Scientist: A tryptophan on a strand of coenzyme PQQ synthesis protein D marks the site facing this antibody Fv.

The target sequence is: METINRAIANPSVVLREEFDDWALLFDPDTGEVYGLNPIGVFIWKRLDGRHTVEDIYNELISQFDRVPEKSIDHINNFVSDLTKRGLAGQEV

The starting antibody is: VH: QVQLVQSGAEVKKPGASVKVSCKASGYTDIFYATNWMRQAPGQGLEWMGWISSYRLETTYADKFQGRVTFTLDTSISTAYMELSRLRSDDTAVYYCARPSQTPFIVLPGLHIWGQGTLVTVSS VL: DVVMTQSPLSLPVTLGQPASISCRSSQSLVDDDGITHLHWYLQKPGQSPQLLIYLASNRASGVPDRFSGSGSGTDFTLKISRVEAEDVGVYYCMQVFHLPHTFGQGTKLEIK

A model of the two together, with the target as the first chain:
Amino acid sequence: METINRAIANPSVVLREEFDDWALLFDPDTGEVYGLNPIGVFIWKRLDGRHTVEDIYNELISQFDRVPEKSIDHINNFVSDLTKRGLAGQEV
Amino acid sequence: QVQLVQSGAEVKKPGASVKVSCKASGYTDIFYATNWMRQAPGQGLEWMGWISSYRLETTYADKFQGRVTFTLDTSISTAYMELSRLRSDDTAVYYCARPSQTPFIVLPGLHIWGQGTLVTVSS
Amino acid sequence: DVVMTQSPLSLPVTLGQPASISCRSSQSLVDDDGITHLHWYLQKPGQSPQLLIYLASNRASGVPDRFSGSGSGTDFTLKISRVEAEDVGVYYCMQVFHLPHTFGQGTKLEIK
């Protein structure tokens, strides 16, 4: 699996929390809108250049009662997808 | 693909209660919100509220507050809407609906709708 | 409650011709970030509603590009560039910015 370590959310992307901790990501450069569920929001807020995927996973299991065993793979896939979309990147 | 399958039609007398089920089949997430709407015969759509699987938080439209209860059984991926003290003007098709989503991404809007449940309230 | 007013309520259209449906809200649906919280649904005869347009102008997956949405603030428009037989049904706008969420009263599109 390709490692996206210590990813950084694109600072031009806007996070707007809407309902019950669900949120919208808005890219003002492209005009595209993406929705995040509560775990997605939790991960997004930790894309700060200081968290590895393992760090995010460990925080997730400490805060949520039920976390699927394969969540670390799902987090890796999610961060990779955000990077491909230009919504996140890596510190150079 | 997630599909929402609702329980069958109900005929009720005024003053009774009805409980409509909405079962998600196919892929199921641990976090989702289920919205409830109704549509009286020949009328438009009316939003009743939602329940989120996240901490089982509920929001009810004020019109239904005190008469409607949303619940969720995550073990069988089924949402429920119970409406009490039924009146004849509660006769409607009741729909559940939710956004389409992946494990972390939600598409805005209600992409997935149940087939509807006719509840008839008559004396 | 936010009142959503659709116009017209009945819309007879000749096949292949354009159609336009208006939706007006009693309050602004635009948030502080400029996002408009307005969706459009089509309910075909005997079916559950289906999402056409989300956040005013975005087509849902599988929706033909002859459908387009526009507007901001309180005035919104759904356009069909060339009406086809399968487009028959009732069109609803729905606001999801204010609680309770509310629908327009519906616009019934029919083929003349």

Colleague: That tryptophan is W22. Target residues carry no prefix, H: and L: mark the antibody's heavy and light chains, and numbering is sequential along each chain. All structures and outcomes here are computed from models of the interface rather than measured.

Scientist: What happens with H:Y54→H/L:D31→N?

Colleague: H:Y54 in CDR-H2 rests against D21, P38 and F64, while L:D31 in CDR-L1 forms a salt bridge with R16. Predicted affinity decreases, so the start remains the running best. No reliable pose emerges, which leaves the lost charge beside R16 as only a possible cause.

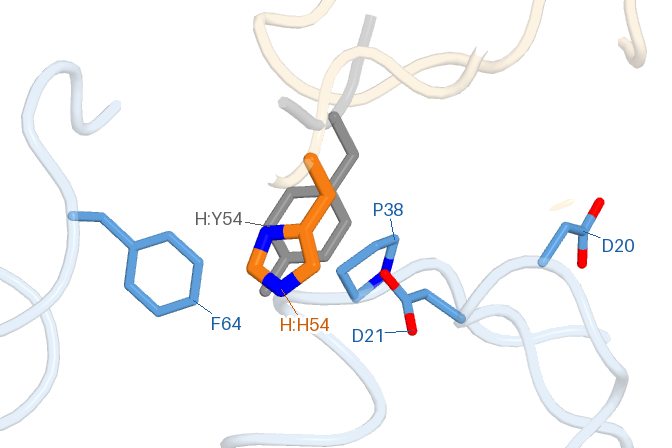
H:Y54→H is shown with the old side chain gray, the new one orange, and target residues D20, D21, P38 and F64 blue. Throughout, dashed lines are the polar contacts of just the one model drawn; the text goes by what most predictions agree on, which may be fewer bonds.

Scientist: And H:A33→I/H:Y54→H?

Colleague: The same tyrosine changes, along with a CDR-H1 alanine touching W22. This mutant is predicted to bind far more tightly and becomes the running best. H:H54 hydrogen-bonds to D21, H:S52 gains a hydrogen bond to D20, and H:F31 joins H:I33 against W22. Fuller cover of the tryptophan and better polar pairing may both contribute.

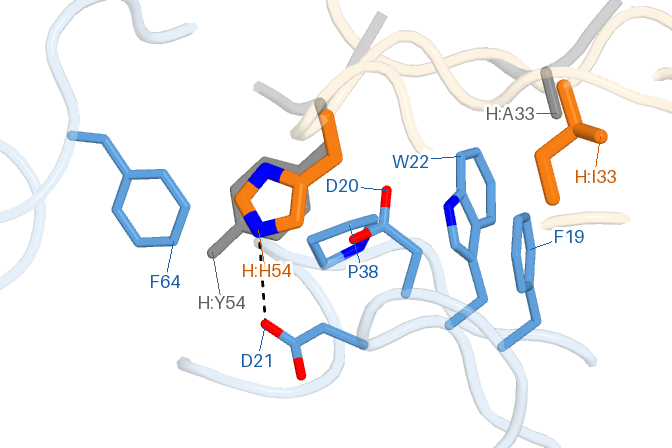
H:A33→I/H:Y54→H appears among F19, D20, D21, W22 and P38.

Scientist: From there, what about H:H54→S/H:T59→W?

Colleague: H:H54 contacts D20, D21 and P38, whereas H:T59 only grazes F19. The pair is predicted to be very damaging. Serine keeps the hydrogen bond to D21 but loses the ring's packing, and tryptophan finds no lasting contact. That suggests the hydrogen bond alone is insufficient.

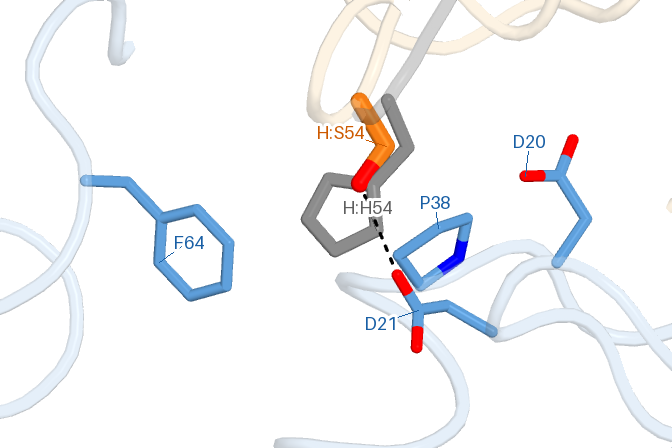
H:H54→S is drawn beside D20, D21, P38 and F64.

Scientist: How does H:H54→M/H:F104→Y fare?

Colleague: H:H54 bonds to D21, and H:F104 in CDR-H3 nestles among helical residues I39, G40, I43, H74, I75 and F78. Predicted affinity decreases sharply. Methionine touches P38 and F64 but gives up the D21 bond. Tyrosine keeps the pocket contacts, though its hydroxyl may suit those largely nonpolar surroundings poorly. Either replacement could be responsible.

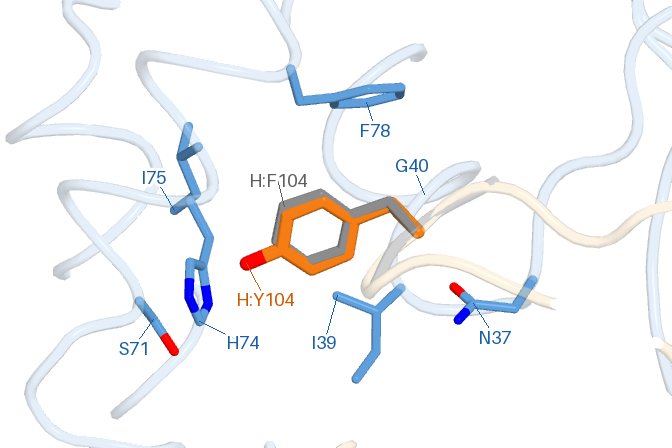
H:F104→Y is shown with N37, I39, H74, I75 and F78.

Scientist: What of H:F104→I/H:I105→P?

Colleague: Both original residues touch F78, and H:F104 also makes a backbone hydrogen bond with N37. This is predicted to diminish binding greatly. Isoleucine retains only F78, the N37 bond disappears, and proline lies against Y34. Losing the ring while constraining the backbone probably unseats the loop.

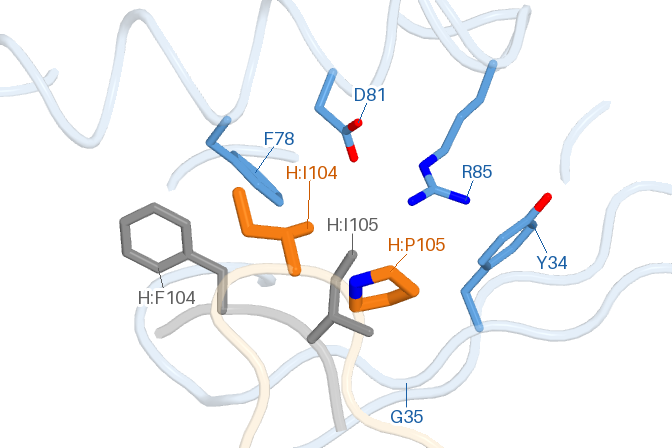
H:F104→I/H:I105→P appears near Y34, G35 and F78, with the old binder laid onto the new pose.

Scientist: Suppose the mutant is H:Q101→L/L:I35→W.

Colleague: H:Q101 brushes W22 and N37, and L:I35 sits on strand residues L24, F26 and V33. The mutant is predicted to bind much more weakly. Tryptophan might be too bulky there, but the pose is too uncertain for contacts to explain the result.

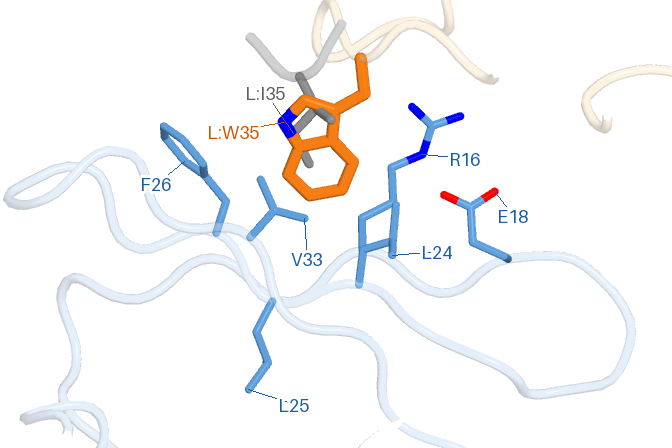
L:I35→W is drawn with R16, L24, F26 and V33.

Scientist: And H:T58→Y/H:V106→H?

Colleague: H:T58 hardly reaches F19. H:V106 lies against W22, G35, L36 and N37, pairing backbones with G35. These replacements are predicted to diminish binding. Tyrosine stays peripheral, while histidine keeps the G35 pairing and bonds to the L36 backbone but loses N37. A compact nonpolar side chain may simply fit better.

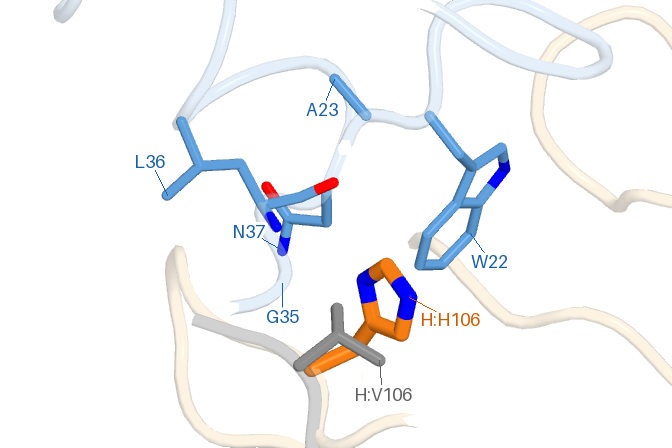
H:V106→H is shown beside W22, G35, L36 and N37.

Scientist: What does H:I33→H/L:L55→I do?

Colleague: H:I33 leans on W22, and L:L55 in CDR-L2 on V33. Predicted affinity decreases. Both contacts persist, and histidine hydrogen-bonds to W22, but H:S52 loses its own bond to W22 and H:R55 its backbone bond to D20. The new polar group may disturb that neighboring network.

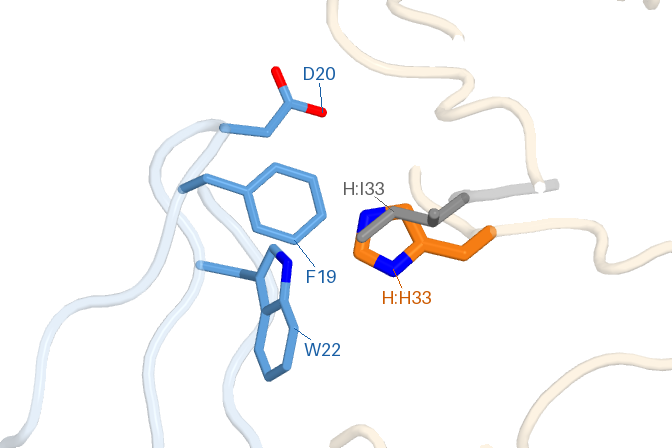
H:I33→H appears with F19, D20 and W22.

Scientist: How about H:P108→I/L:D33→L?

Colleague: H:P108 in CDR-H3 skims G35, while L:D33 touches V14 and forms a salt bridge with R16. The pair is predicted to be advantageous, giving a new running best. H:I108 reaches V33, and L:L33 lies against V14, R16 and F26. Added nonpolar contact across the strands seems to outweigh the lost salt bridge, though neither replacement is seen alone.

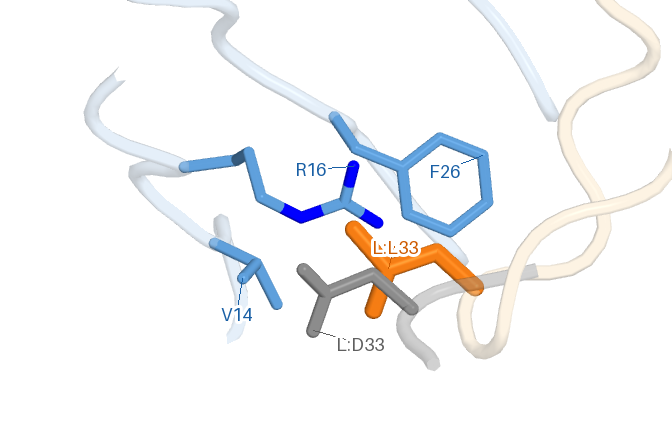
L:D33→L is drawn beside V14, R16 and F26.

Scientist: On that background, what about H:S52→R/H:V106→N?

Colleague: H:S52 hydrogen-bonds to D20 and W22, and H:V106 covers W22 and G35 through N37. Predicted affinity decreases steeply. Arginine trades serine's bonds for one to the F19 backbone, and H:H54 loses its bond to D21. Asparagine keeps W22 and the G35 pairing but sheds its other packing. Crowding in CDR-H2 and polarity in CDR-H3 are both plausible causes.

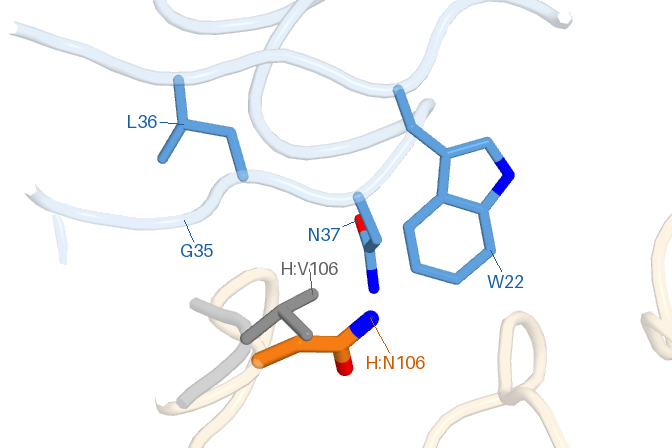
H:V106→N is shown with W22, G35, L36 and N37.

Scientist: And H:I30→W/H:I33→Y?

Colleague: H:I30 in CDR-H1 meets loop residues R66, V67 and P68, and H:I33 meets W22. This is predicted to be tolerated, with essentially no change, so the running best stays. Tryptophan touches I39, L60 and P68, and tyrosine spans F19 and W22. Both positions appear to have room, although opposing effects could cancel.

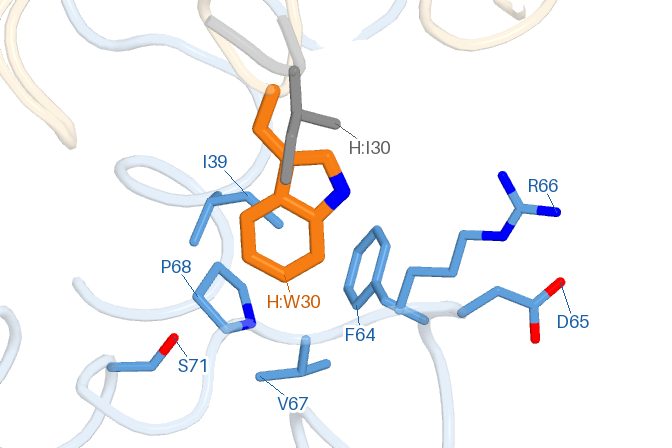
H:I30→W appears near I39, R66, V67 and P68.

Scientist: What happens with H:H54→Y/H:V106→H?

Colleague: H:H54 contacts D20, D21, P38 and F64, and H:V106 lies between W22 and the stretch from G35 to N37. The mutant is predicted to bind more weakly. Tyrosine keeps those neighbors without the D21 hydrogen bond, histidine again loses N37, and the H:P103 backbone bond to N37 goes too. Losses at either site could matter.

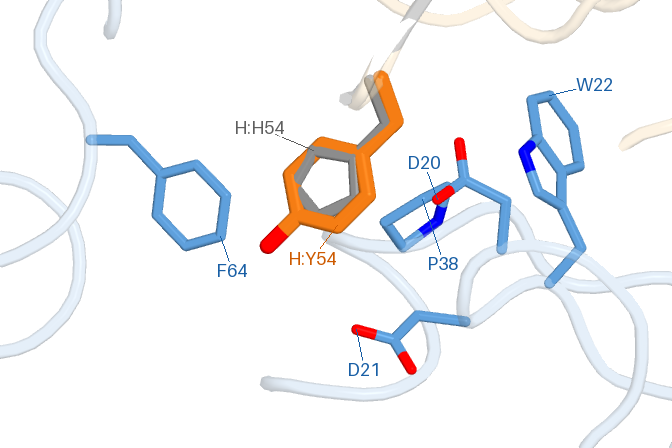
H:H54→Y is drawn among D20, D21, W22, P38 and F64.

Scientist: How does H:H54→R/L:D31→L compare?

Colleague: The original residues hold D21 by a hydrogen bond and R16 by a salt bridge, respectively. Replacing them is predicted to be severely damaging. Arginine forms a salt bridge with D21 but leaves D20 and F64, while leucine touches R16 without balancing its charge. The new ion pair apparently cannot repay those losses.

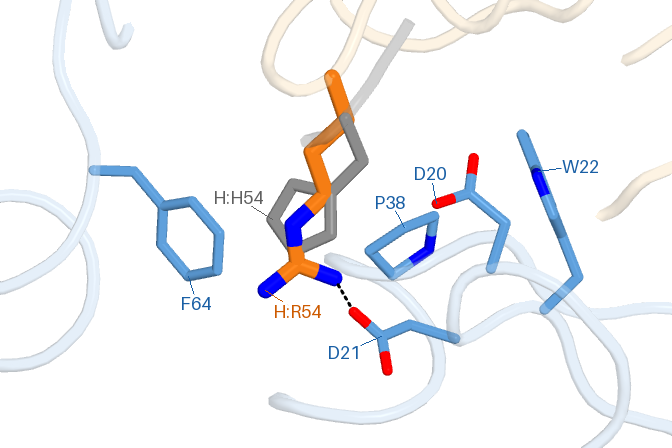
H:H54→R is shown beside D20, D21, P38 and F64.

Scientist: What of H:I30→L/H:F104→L?

Colleague: H:I30 lines R66 through P68, and H:F104 fills the pocket between the helices. Predicted affinity decreases. H:L30 keeps the same partners, and H:L104 retains the N37 backbone bond and most of the pocket but misses I75. Leucine may fill that space less completely than phenylalanine.

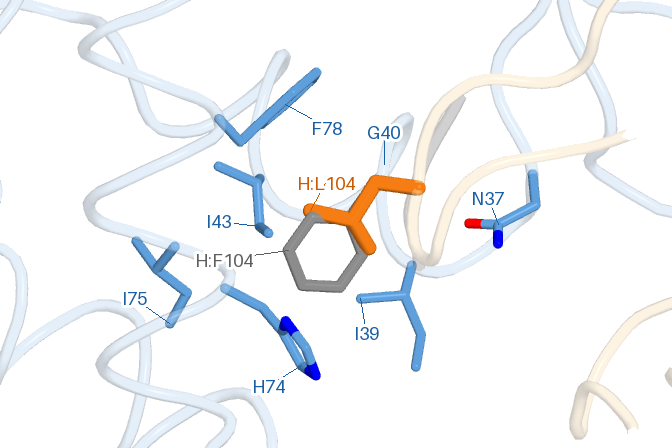
H:F104→L appears among I39, I43, H74, I75 and F78.

Scientist: And H:I33→M/H:P103→G?

Colleague: H:I33 touches W22, while H:P103 contacts H74 and bonds through its backbone to N37. The pair is predicted to boost binding and is carried forward. Methionine reaches both F19 and W22. Glycine only grazes N37, but H:F104 gains packing against N37 and P68. Longer reach in CDR-H1, a more flexible CDR-H3, or both may account for it.

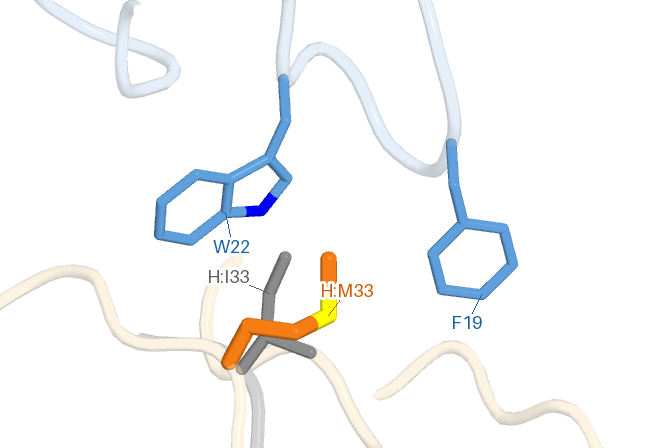
H:I33→M is drawn with F19 and W22.

Scientist: Which design is best overall?

Colleague: That mutant, which differs from the start by H:A33→M/H:Y54→H/H:P103→G/H:P108→I/L:D33→L. It is predicted to bind far more tightly than the start, with a confidently modelled interface.

Its sequence is: VH: QVQLVQSGAEVKKPGASVKVSCKASGYTDIFYMTNWMRQAPGQGLEWMGWISSHRLETTYADKFQGRVTFTLDTSISTAYMELSRLRSDDTAVYYCARPSQTGFIVLIGLHIWGQGTLVTVSS VL: DVVMTQSPLSLPVTLGQPASISCRSSQSLVDDLGITHLHWYLQKPGQSPQLLIYLASNRASGVPDRFSGSGSGTDFTLKISRVEAEDVGVYYCMQVFHLPHTFGQGTKLEIK

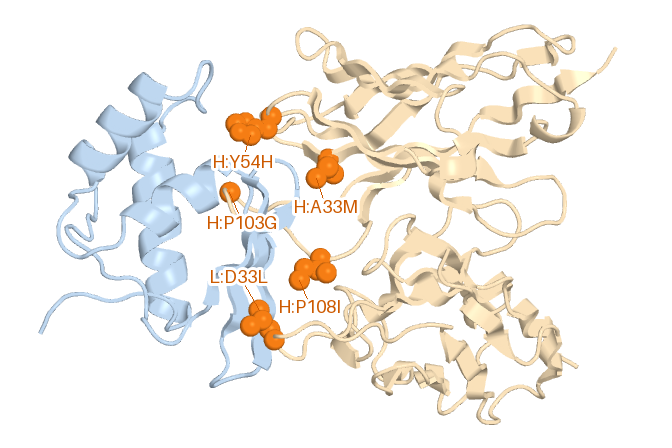
The whole final complex shows the target in pale blue, the binder in pale orange, and side chains that differ from the start as orange spheres.

Scientist: So what does this target want from a binder?

Colleague: Because replacements come in pairs, individual preferences are inferred. The predictions favor a CDR-H3 that pairs its backbone with G35 and N37, with phenylalanine at H:104 between the helices and compact valine at H:106 beside W22. They favor a sizable, mostly nonpolar side chain at H:33 against W22 and F19, with small H:S52 and the H:H54 ring hydrogen-bonding to D20 and D21. Across the strands, they favor aliphatic residues at H:108 and L:33, with acidic L:D31 kept opposite R16.

The things to avoid, on these predictions, are reshaping H:F104, putting polar side chains at H:106, adding much bulk at H:52 or L:35, neutralizing L:D31, and trading established packing for a new hydrogen bond or salt bridge.